Side-chain replacements in a minibinder against a PPOX class F420-dependent oxidoreductase

The binder covers a largely hydrophobic helix on its target, along with neighboring strands and loops that mix aromatic, polar and basic side chains. The target is a PPOX class F420-dependent oxidoreductase from the Terrabacteria group, and the binder is a helical miniprotein of 82 residues. All structures and binding changes described here are computed predictions, not measurements.

Target sequence: MSAPTFRSLGDEAFVSLTTFRRSGEPVSTPVWIAPDGDALAVRTTAATGKVKRLRNSSRAQLRPSTRSGKVDPAVEPVEVVAEVLMDPAELQRLTPNFVRKYGVQYRIFMLIERLFANKQRQVVVLHIKPASPTAG

Starting binder: SLPEKALKLFEKLLRILEENAGDVALAERKVMKILKGLSPKDLKLFALFAVENYFAFDALSSDDFDPESDESPEAIFRREAQ

Modelled complex:
């Protein structure tokens, strides 16, 4: 079968998000993802390596993934650009999108996360767009 | 067993959210009251259940400054919850 499309990644339960060190070395982690209009959204913690790498370079790649991060090596990644959005209003705006996709149990997990929250665990949004239009 | 206890708790919380779908703030207050009533041990165990099944704690994003790590979300959460 052909590689996943940008839009189809919004339907995956998990995707592998690959971000790059300054050296170009890739680092991959599984993430939850949801549609945001013509874009995709990922929620993540601000104080993580993926956010630091995205602040250095917005280039990223997505592939369908298991919840533990395993990917099919035959699947070509989708090239994307990911922007880190620090505004809490963006996270609030996207909560219904994640609830619609992952069900009401997503709200339970957000509340558990709040009980373990501290001042250093700020949650941010990755706003994701295709790296370039399909060339064909 | 622990998985069964955690699942029953999860189902109870889901029912509360469903019964109170018209009032999000009330529903969340009811869920939080139950979670805050758990012992610290039970809360950690329930959170680990959630991470293993749903990645709810964004443990997927805890790969900080160790780009060679493929550490699982469960391992990261356990380390940070110690």
């Amino acid at each position: 079968m052909s590689a996943p499309t940008f839009r189809s990644l919004g339907d995956e339960a998990f995707v592998s998000l690959t971000t790059f060190r300054r050296s170009g070395e890739p680092v991959s982690t599984p993430v939850w993802i949801a549609p945001d209009g013509d874009a995709l959204a990922v929620r993540t913690t601000a104080a993580t390596g993926k956010v630091k790498r995205l602040r250095n370079s917005s280039r990223a790649q997505l592939r369908p993934s298991t919840r533990s991060g395993k990917v099919d090596p035959a699947v070509e990644p989708v090239e994307v650009v990911a922007e880190v959005l620090m505004d809490p209003a963006e996270l609030q705006r996207l909560t219904p999108n994640f609830v619609r996709k992952y069900g009401v149990q997503y709200r339970i997990f957000m509340l558990i996360e709040r009980l373990f929250a501290n001042k250093q665990r700020q949650v941010v949004v990755l706003h994701i767009k295709p790296a370039s239009p399909t060339a064909g | 067993s622990l998985p069964e206890k955690a699942l029953k708790l999860f189902e109870k919380l889901l029912r509360i959210l469903e019964e109170n779908a018209g009032d999000v703030a009330l529903a969340e207050r009811k869920v939080m009251k139950i979670l805050k009533g758990l012992s610290p041990k039970d809360l950690k165990l329930f959170a680990l259940f959630a991470v293993e099944n749903y990645f709810a704690f964004d443990a997927l994003s805890s790969d900080d400054f160790d780009p060679e790590s493929d550490e699982s979300p469960e391992a990261i959460f356990r380390r940070e919850a110690q």

Each design is made from, and compared with, the best one so far, called the template.

Design 1. Ala56→Pro changes a binder loop residue that has no steady contact with the target. The predicted effect is positive, and this becomes the template. The binder shifts, Pro56 settles against target Phe14, Pro30, Val31 and Trp32, and binder Phe57 gains a backbone hydrogen bond to target Arg67. In this setting, the rigid ring probably helps seat the loop.

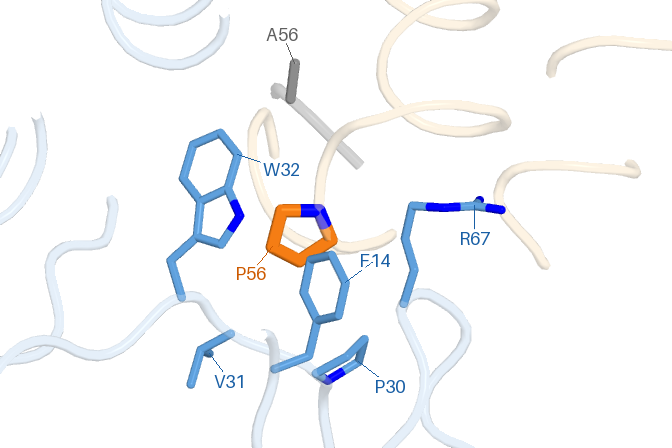
Ala56→Pro near target Phe14, Pro30, Val31, Trp32 and Arg67, with the old side chain gray, the new one orange and target residues blue. Only one of the repeated predictions is pictured each time, with dashes for its possible hydrogen bonds; some don't hold up in repeat predictions, and the text doesn't count them.

Design 2. Leu13→Ile and Val31→Met alter binder residues resting on target Ile108 and Leu111, respectively. The pair comes out behind in the prediction. Both contacts survive, but binder Leu14 leaves target Ile108, and binder Asp58 loses a hydrogen bond to target Thr29. Shape may matter here as well as hydrophobicity, though either replacement could be responsible.

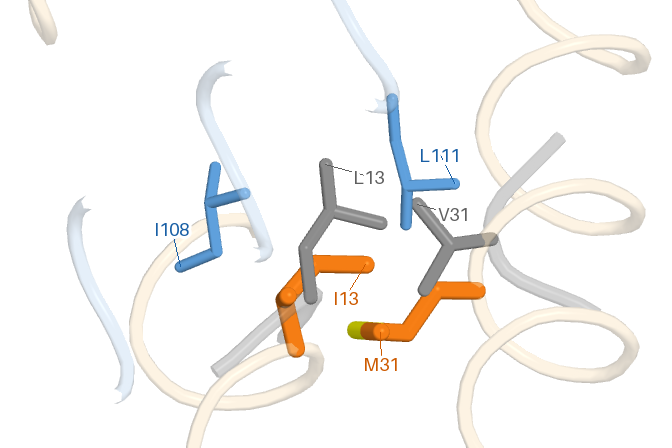
Leu13→Ile and Val31→Met with target Ile108 and Leu111.

Design 3. Glu68→Tyr replaces a binder loop residue that only grazes target Arg21. Predicted affinity is about level, so the template stays. The tyrosine finds no steady partner, which suggests that little is given up and nothing gained.

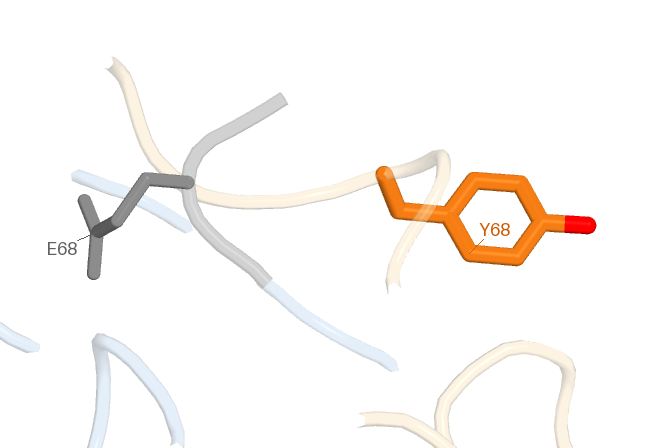
Glu68→Tyr, with no target residue close enough to draw.

Design 4. Ala50→Tyr and Tyr54→Asn both lie in binder helix 3. Ala50 brushes target Ile112, while Tyr54 lightly contacts target Phe14, Trp32, Arg67 and Gln105. Predicted affinity falls sharply, and the binder can no longer be placed with confidence. A tyrosine may not fit at 50, or the ring at 54 may be needed for support.

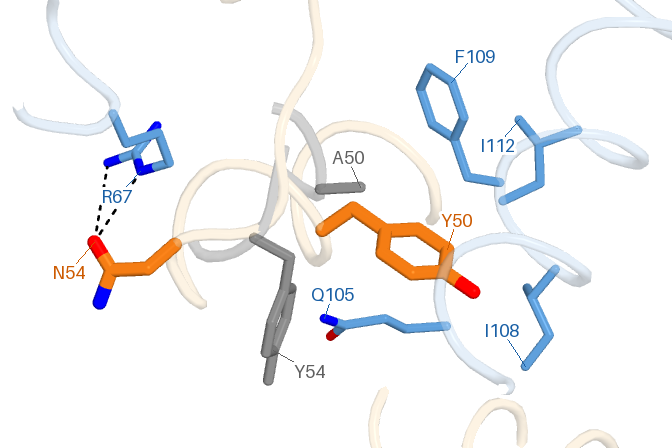
Ala50→Tyr and Tyr54→Asn with target Arg67, Gln105, Ile108, Phe109 and Ile112.

Design 5. Met32→Val shortens a side chain in binder helix 2 that lies across target Leu111 and Leu115. The prediction hardly moves, and the template keeps methionine. Valine reaches Leu111 but not Leu115, perhaps a cheap loss because other binder residues also cover that leucine.

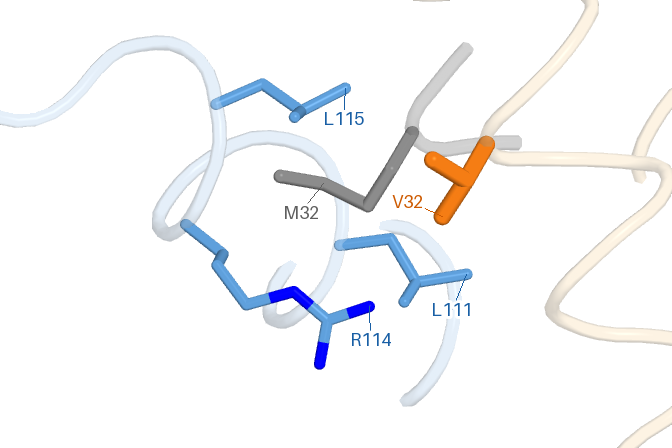
Met32→Val with target Leu111, Arg114 and Leu115.

Design 6. Glu28→Trp is combined with Ala47→Met. Glu28, in binder helix 2, forms a salt bridge with target Arg107 and touches Leu111, while Ala47, in helix 3, sits against target Phe116. The combination is computed to be strongly unfavorable, with no reliable binding arrangement. Losing the charge pair and crowding either site are plausible causes that this design cannot separate.

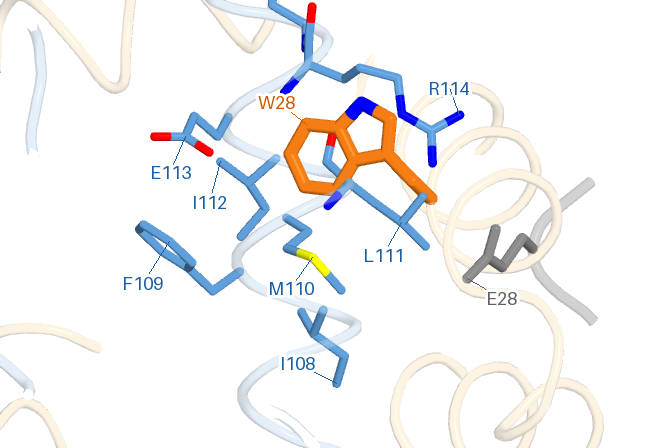
Glu28→Trp, overlaid on the template's pose, beside the target helix from Ile108 to Leu115.

Design 7. Glu52→Lys and Phe57→Glu change two binder residues that hydrogen-bond to target Arg67 through their backbones. Phe57 also leans on target Arg67 and Ser68. The predicted effect is neutral, and neither is retained. Both hydrogen bonds persist, as does the Ser68 contact, probably because main-chain bonds depend little on these side chains.

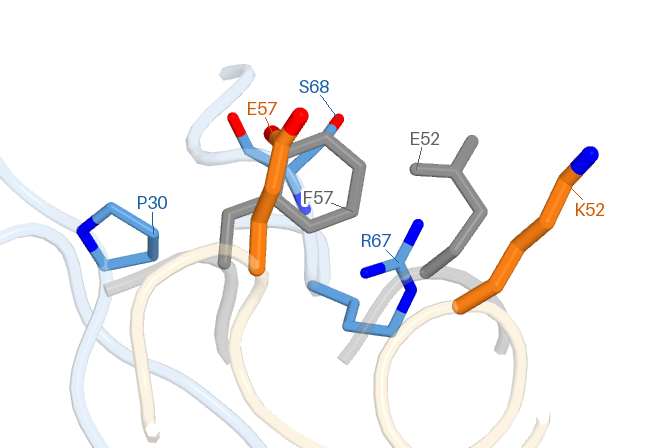
Glu52→Lys and Phe57→Glu with target Pro30, Arg67 and Ser68.

Design 8. Leu17→Phe comes with Phe57→Arg. Leu17, in binder helix 1, contacts target Val104, Arg107 and Ile108, and Phe57 meets target Arg67 and Ser68. This design comes out ahead in the prediction, and both replacements enter the template. Phe17 touches the same three residues, while Arg57 keeps the backbone bond and the Ser68 contact. The larger ring may cover the target helix more fully, but its share of the gain is not isolated.

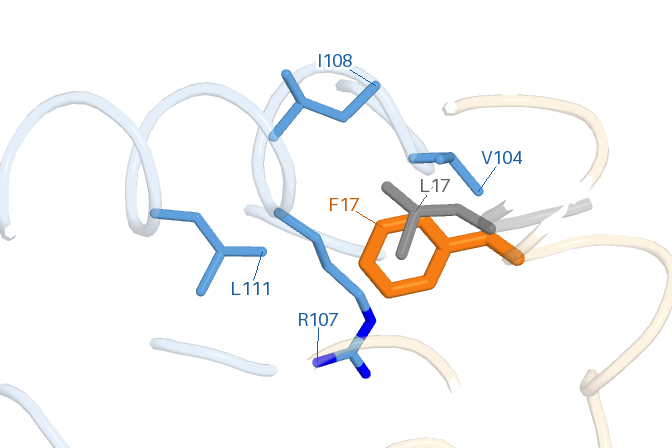
Leu17→Phe with target Val104, Arg107, Ile108 and Leu111.

Design 9. Phe46→Trp enlarges a ring in binder helix 3 that presses on target Ile112. It is predicted to diminish binding greatly. Trp46 still touches Ile112, so the contacts alone do not explain the drop. The bulkier indole may fit poorly between the binder's helices and the target.

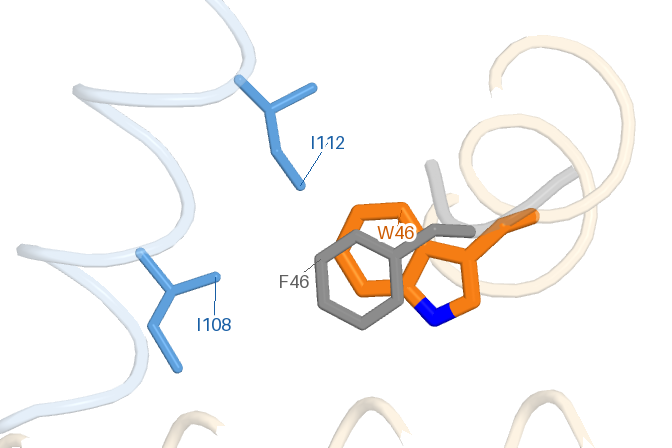
Phe46→Trp with target Ile108 and Ile112.

Design 10. Phe46→Ala instead removes the binder ring that meets target Ile112. The predicted effect is strongly negative. Ala46 makes no steady contact, and although binder Leu35 now reaches Ile112, binder Phe55 loses it and binder Leu43 leaves target Phe116. Taken with the tryptophan result, this suggests a space sized for phenylalanine.

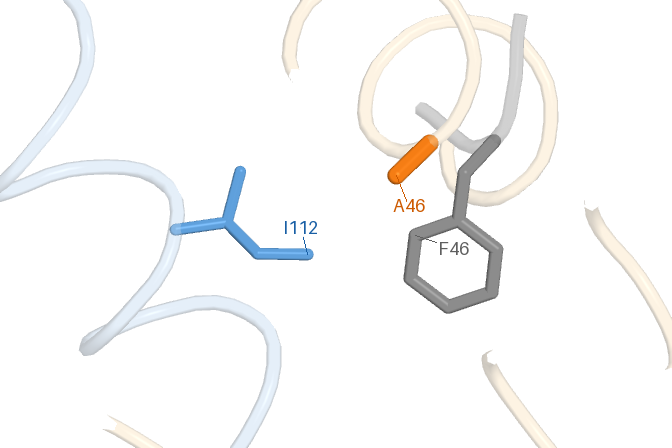
Phe46→Ala with target Ile112.

Design 11. Phe55→Pro alters a binder loop residue that contacts target Trp32, Phe109 and Ile112 and bonds to target Arg67 through its backbone. Predicted affinity falls steeply. Proline keeps Trp32 and Phe109 but misses Ile112, and the backbone bonds from binder positions 55 and 57 to Arg67 disappear. Its short reach, restricted backbone and missing amide hydrogen could all contribute.

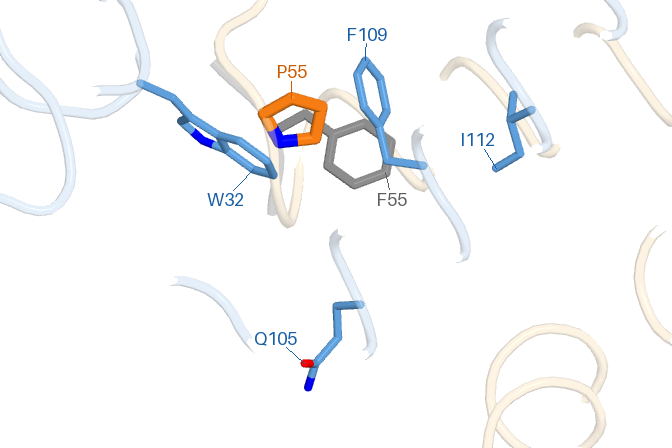
Phe55→Pro with target Trp32, Gln105, Phe109 and Ile112.

Design 12. Phe17→Ile is paired with Asp58→Leu. Binder Phe17 covers target Val104, Arg107 and Ile108, while Asp58, in binder helix 4, skims target Thr29 and Pro30. The design comes out far behind in the prediction. Ile17 keeps the same partners, Leu58 only grazes target Phe109, and binder Arg57 loses its backbone bond to target Arg67. The cause could be thinner packing at 17, the loss of an acid near basic target residues, or both.

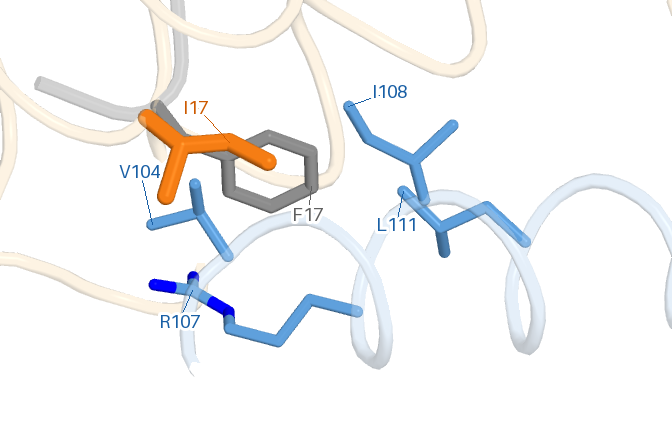
Phe17→Ile with target Val104, Arg107, Ile108 and Leu111.

Design 13. Glu28→Ile and Asp58→Asn neutralize two binder acids. The first pairs with target Arg107 and touches Leu111, and the second lightly contacts target Thr29 and Pro30. Together they are computed to be unfavorable. Ile28 holds on to Leu111 but cannot form the salt bridge, and Asn58 just brushes Thr29. Poorer charge complementarity at one or both sites is a likely reason.

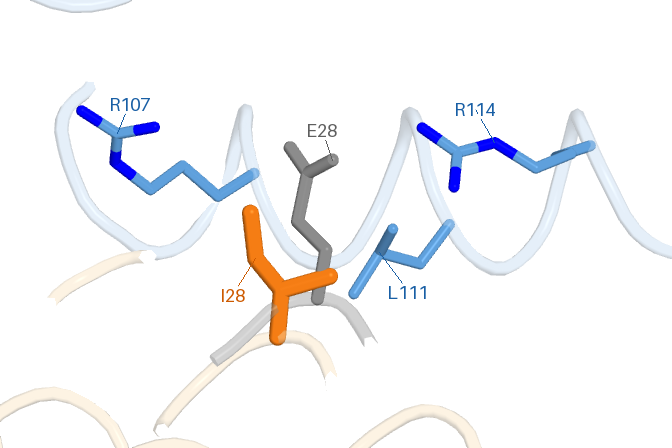
Glu28→Ile with target Arg107, Leu111 and Arg114.

Design 14. Phe10→Ile and Phe65→Leu remove two binder rings. Phe10, in helix 1, rests on target Gln105 and Ile108, whereas loop residue Phe65 scarcely reaches target Ser28 and Thr29. Predicted affinity falls. Ile10 retains only a glancing contact with Ile108, and Leu65 lies loosely by target Ala47, Thr48 and Arg121. Reduced packing at 10 may matter, though the loop change cannot be excluded.

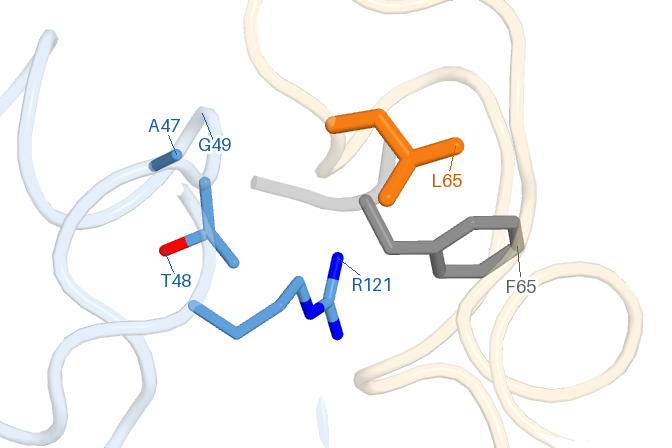
Phe65→Leu with target Ala47, Thr48, Gly49 and Arg121.

Design 15. Val31→Glu and Leu35→Asn put polar groups in binder helix 2, where the old residues contact target Leu111 and Leu115, respectively. The pair is predicted to diminish binding severely, and no trustworthy placement emerges. Burying a charge or an amide against leucines probably costs hydration without supplying hydrogen bonds in return.

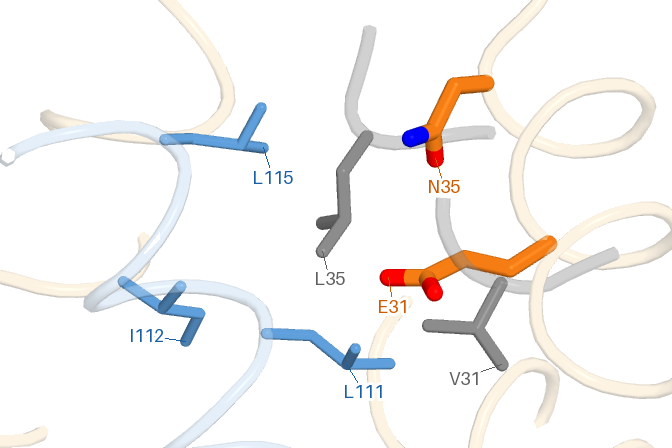
Val31→Glu and Leu35→Asn, overlaid on the template's pose, with target Leu111, Ile112 and Leu115.

Design 16. Leu14→Thr accompanies Asp63→Phe. Leu14, in binder helix 1, contacts target Val104 and Ile108, while Asp63, in helix 4, has no steady partner in the template. Predicted affinity rises sharply, and both replacements are carried forward. The binder shifts, and Phe63 nestles among target Phe109, Ile112, Glu113 and Phe116, while Thr14 keeps only Val104. Binder Leu35 also gains target Leu111 and Ile112. The new aromatic packing is the likelier source of the gain, although neither replacement is tested alone.

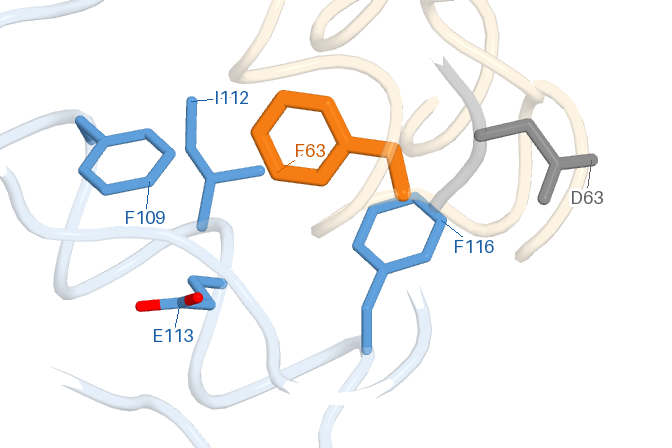
Asp63→Phe with target Phe109, Ile112, Glu113 and Phe116.

Design 17. Lys44→Arg changes a residue in binder helix 3 that grazes target Phe116, and Pro56→Ala removes the ring lying on target Phe14, Pro30, Val31 and Trp32. Predicted binding is essentially unchanged, so the template stands. Arg44 now rests on Phe116, and Ala56 keeps every partner except Pro30. The loop may no longer need proline in this pose, or the arginine may offset a loss.

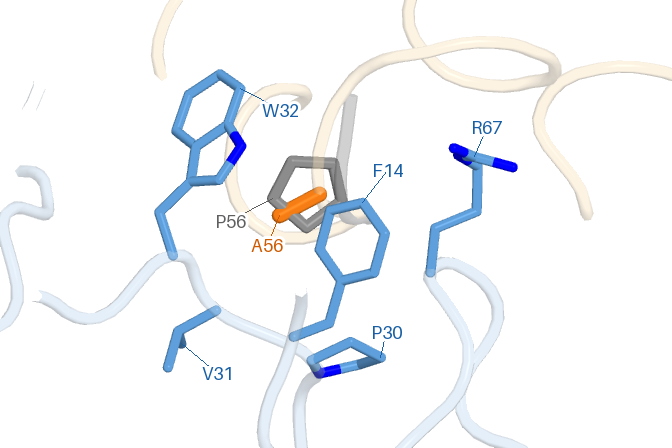
Pro56→Ala with target Phe14, Pro30, Val31, Trp32 and Arg67.

Design 18. Asp58→Asn is combined with Phe63→Val. In this template, binder Asp58 hydrogen-bonds to target Thr44, pairs with Lys50, touches Val31 and shares a backbone bond with Pro30. Binder Phe63 contacts target Phe109, Ile112, Glu113 and Phe116. The change is computed to be highly unfavorable. Asn58 only skims target Thr29 and Pro30, and Val63 has no steady contact, though binder Leu60 moves onto part of the vacated patch. Both the polar network and the aromatic packing are lost, and either could explain the drop.

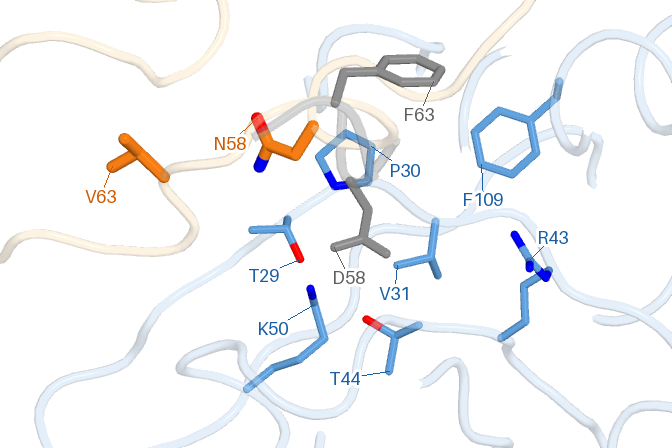
Asp58→Asn and Phe63→Val with target Thr29, Pro30, Val31, Thr44, Lys50 and Phe109.

Design 16 ranks best overall and comes out far ahead of the start in the prediction, with a confidently modelled interface. It carries Leu14→Thr, Leu17→Phe, Ala56→Pro, Phe57→Arg and Asp63→Phe.

Final binder: SLPEKALKLFEKLTRIFEENAGDVALAERKVMKILKGLSPKDLKLFALFAVENYFPRDALSSFDFDPESDESPEAIFRREAQ

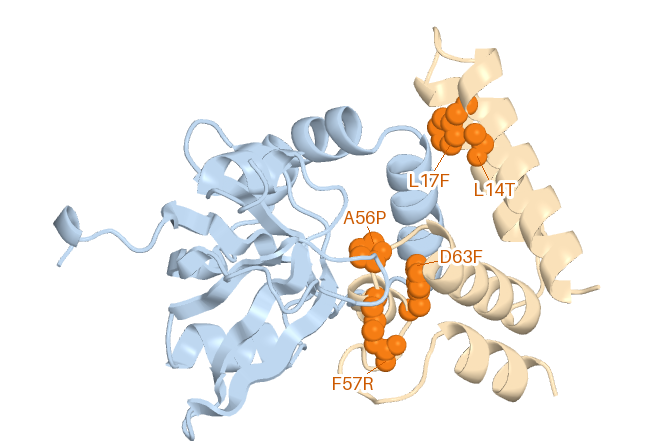
The final complex, with the target pale blue, the binder pale orange and side chains that differ from the start as orange spheres.

The predictions favor close hydrophobic coverage of the target helix from Val104 to Phe116. On the binder, that means phenylalanines at 10, 17, 46, 55 and 63, supported by aliphatic residues at 13, 31 and 35. The evidence is clearest for Phe46 and Phe55, which are tested individually, while the other preferences rest on paired replacements.

Around that core, the predictions favor binder acids at 28 and 58, facing target Arg107 and Lys50, and a loop that lies against target Trp32 while preserving backbone bonds to target Arg67. Proline suits binder position 56, though alanine is tolerated alongside Arg44 once the pose has shifted. Binder positions 32, 52 and 57 allow some variety. The changes to avoid are resizing Phe46 and putting proline at 55, and probably also placing polar groups at 31 and 35, adding bulk at 47 or 50, or removing the two acids.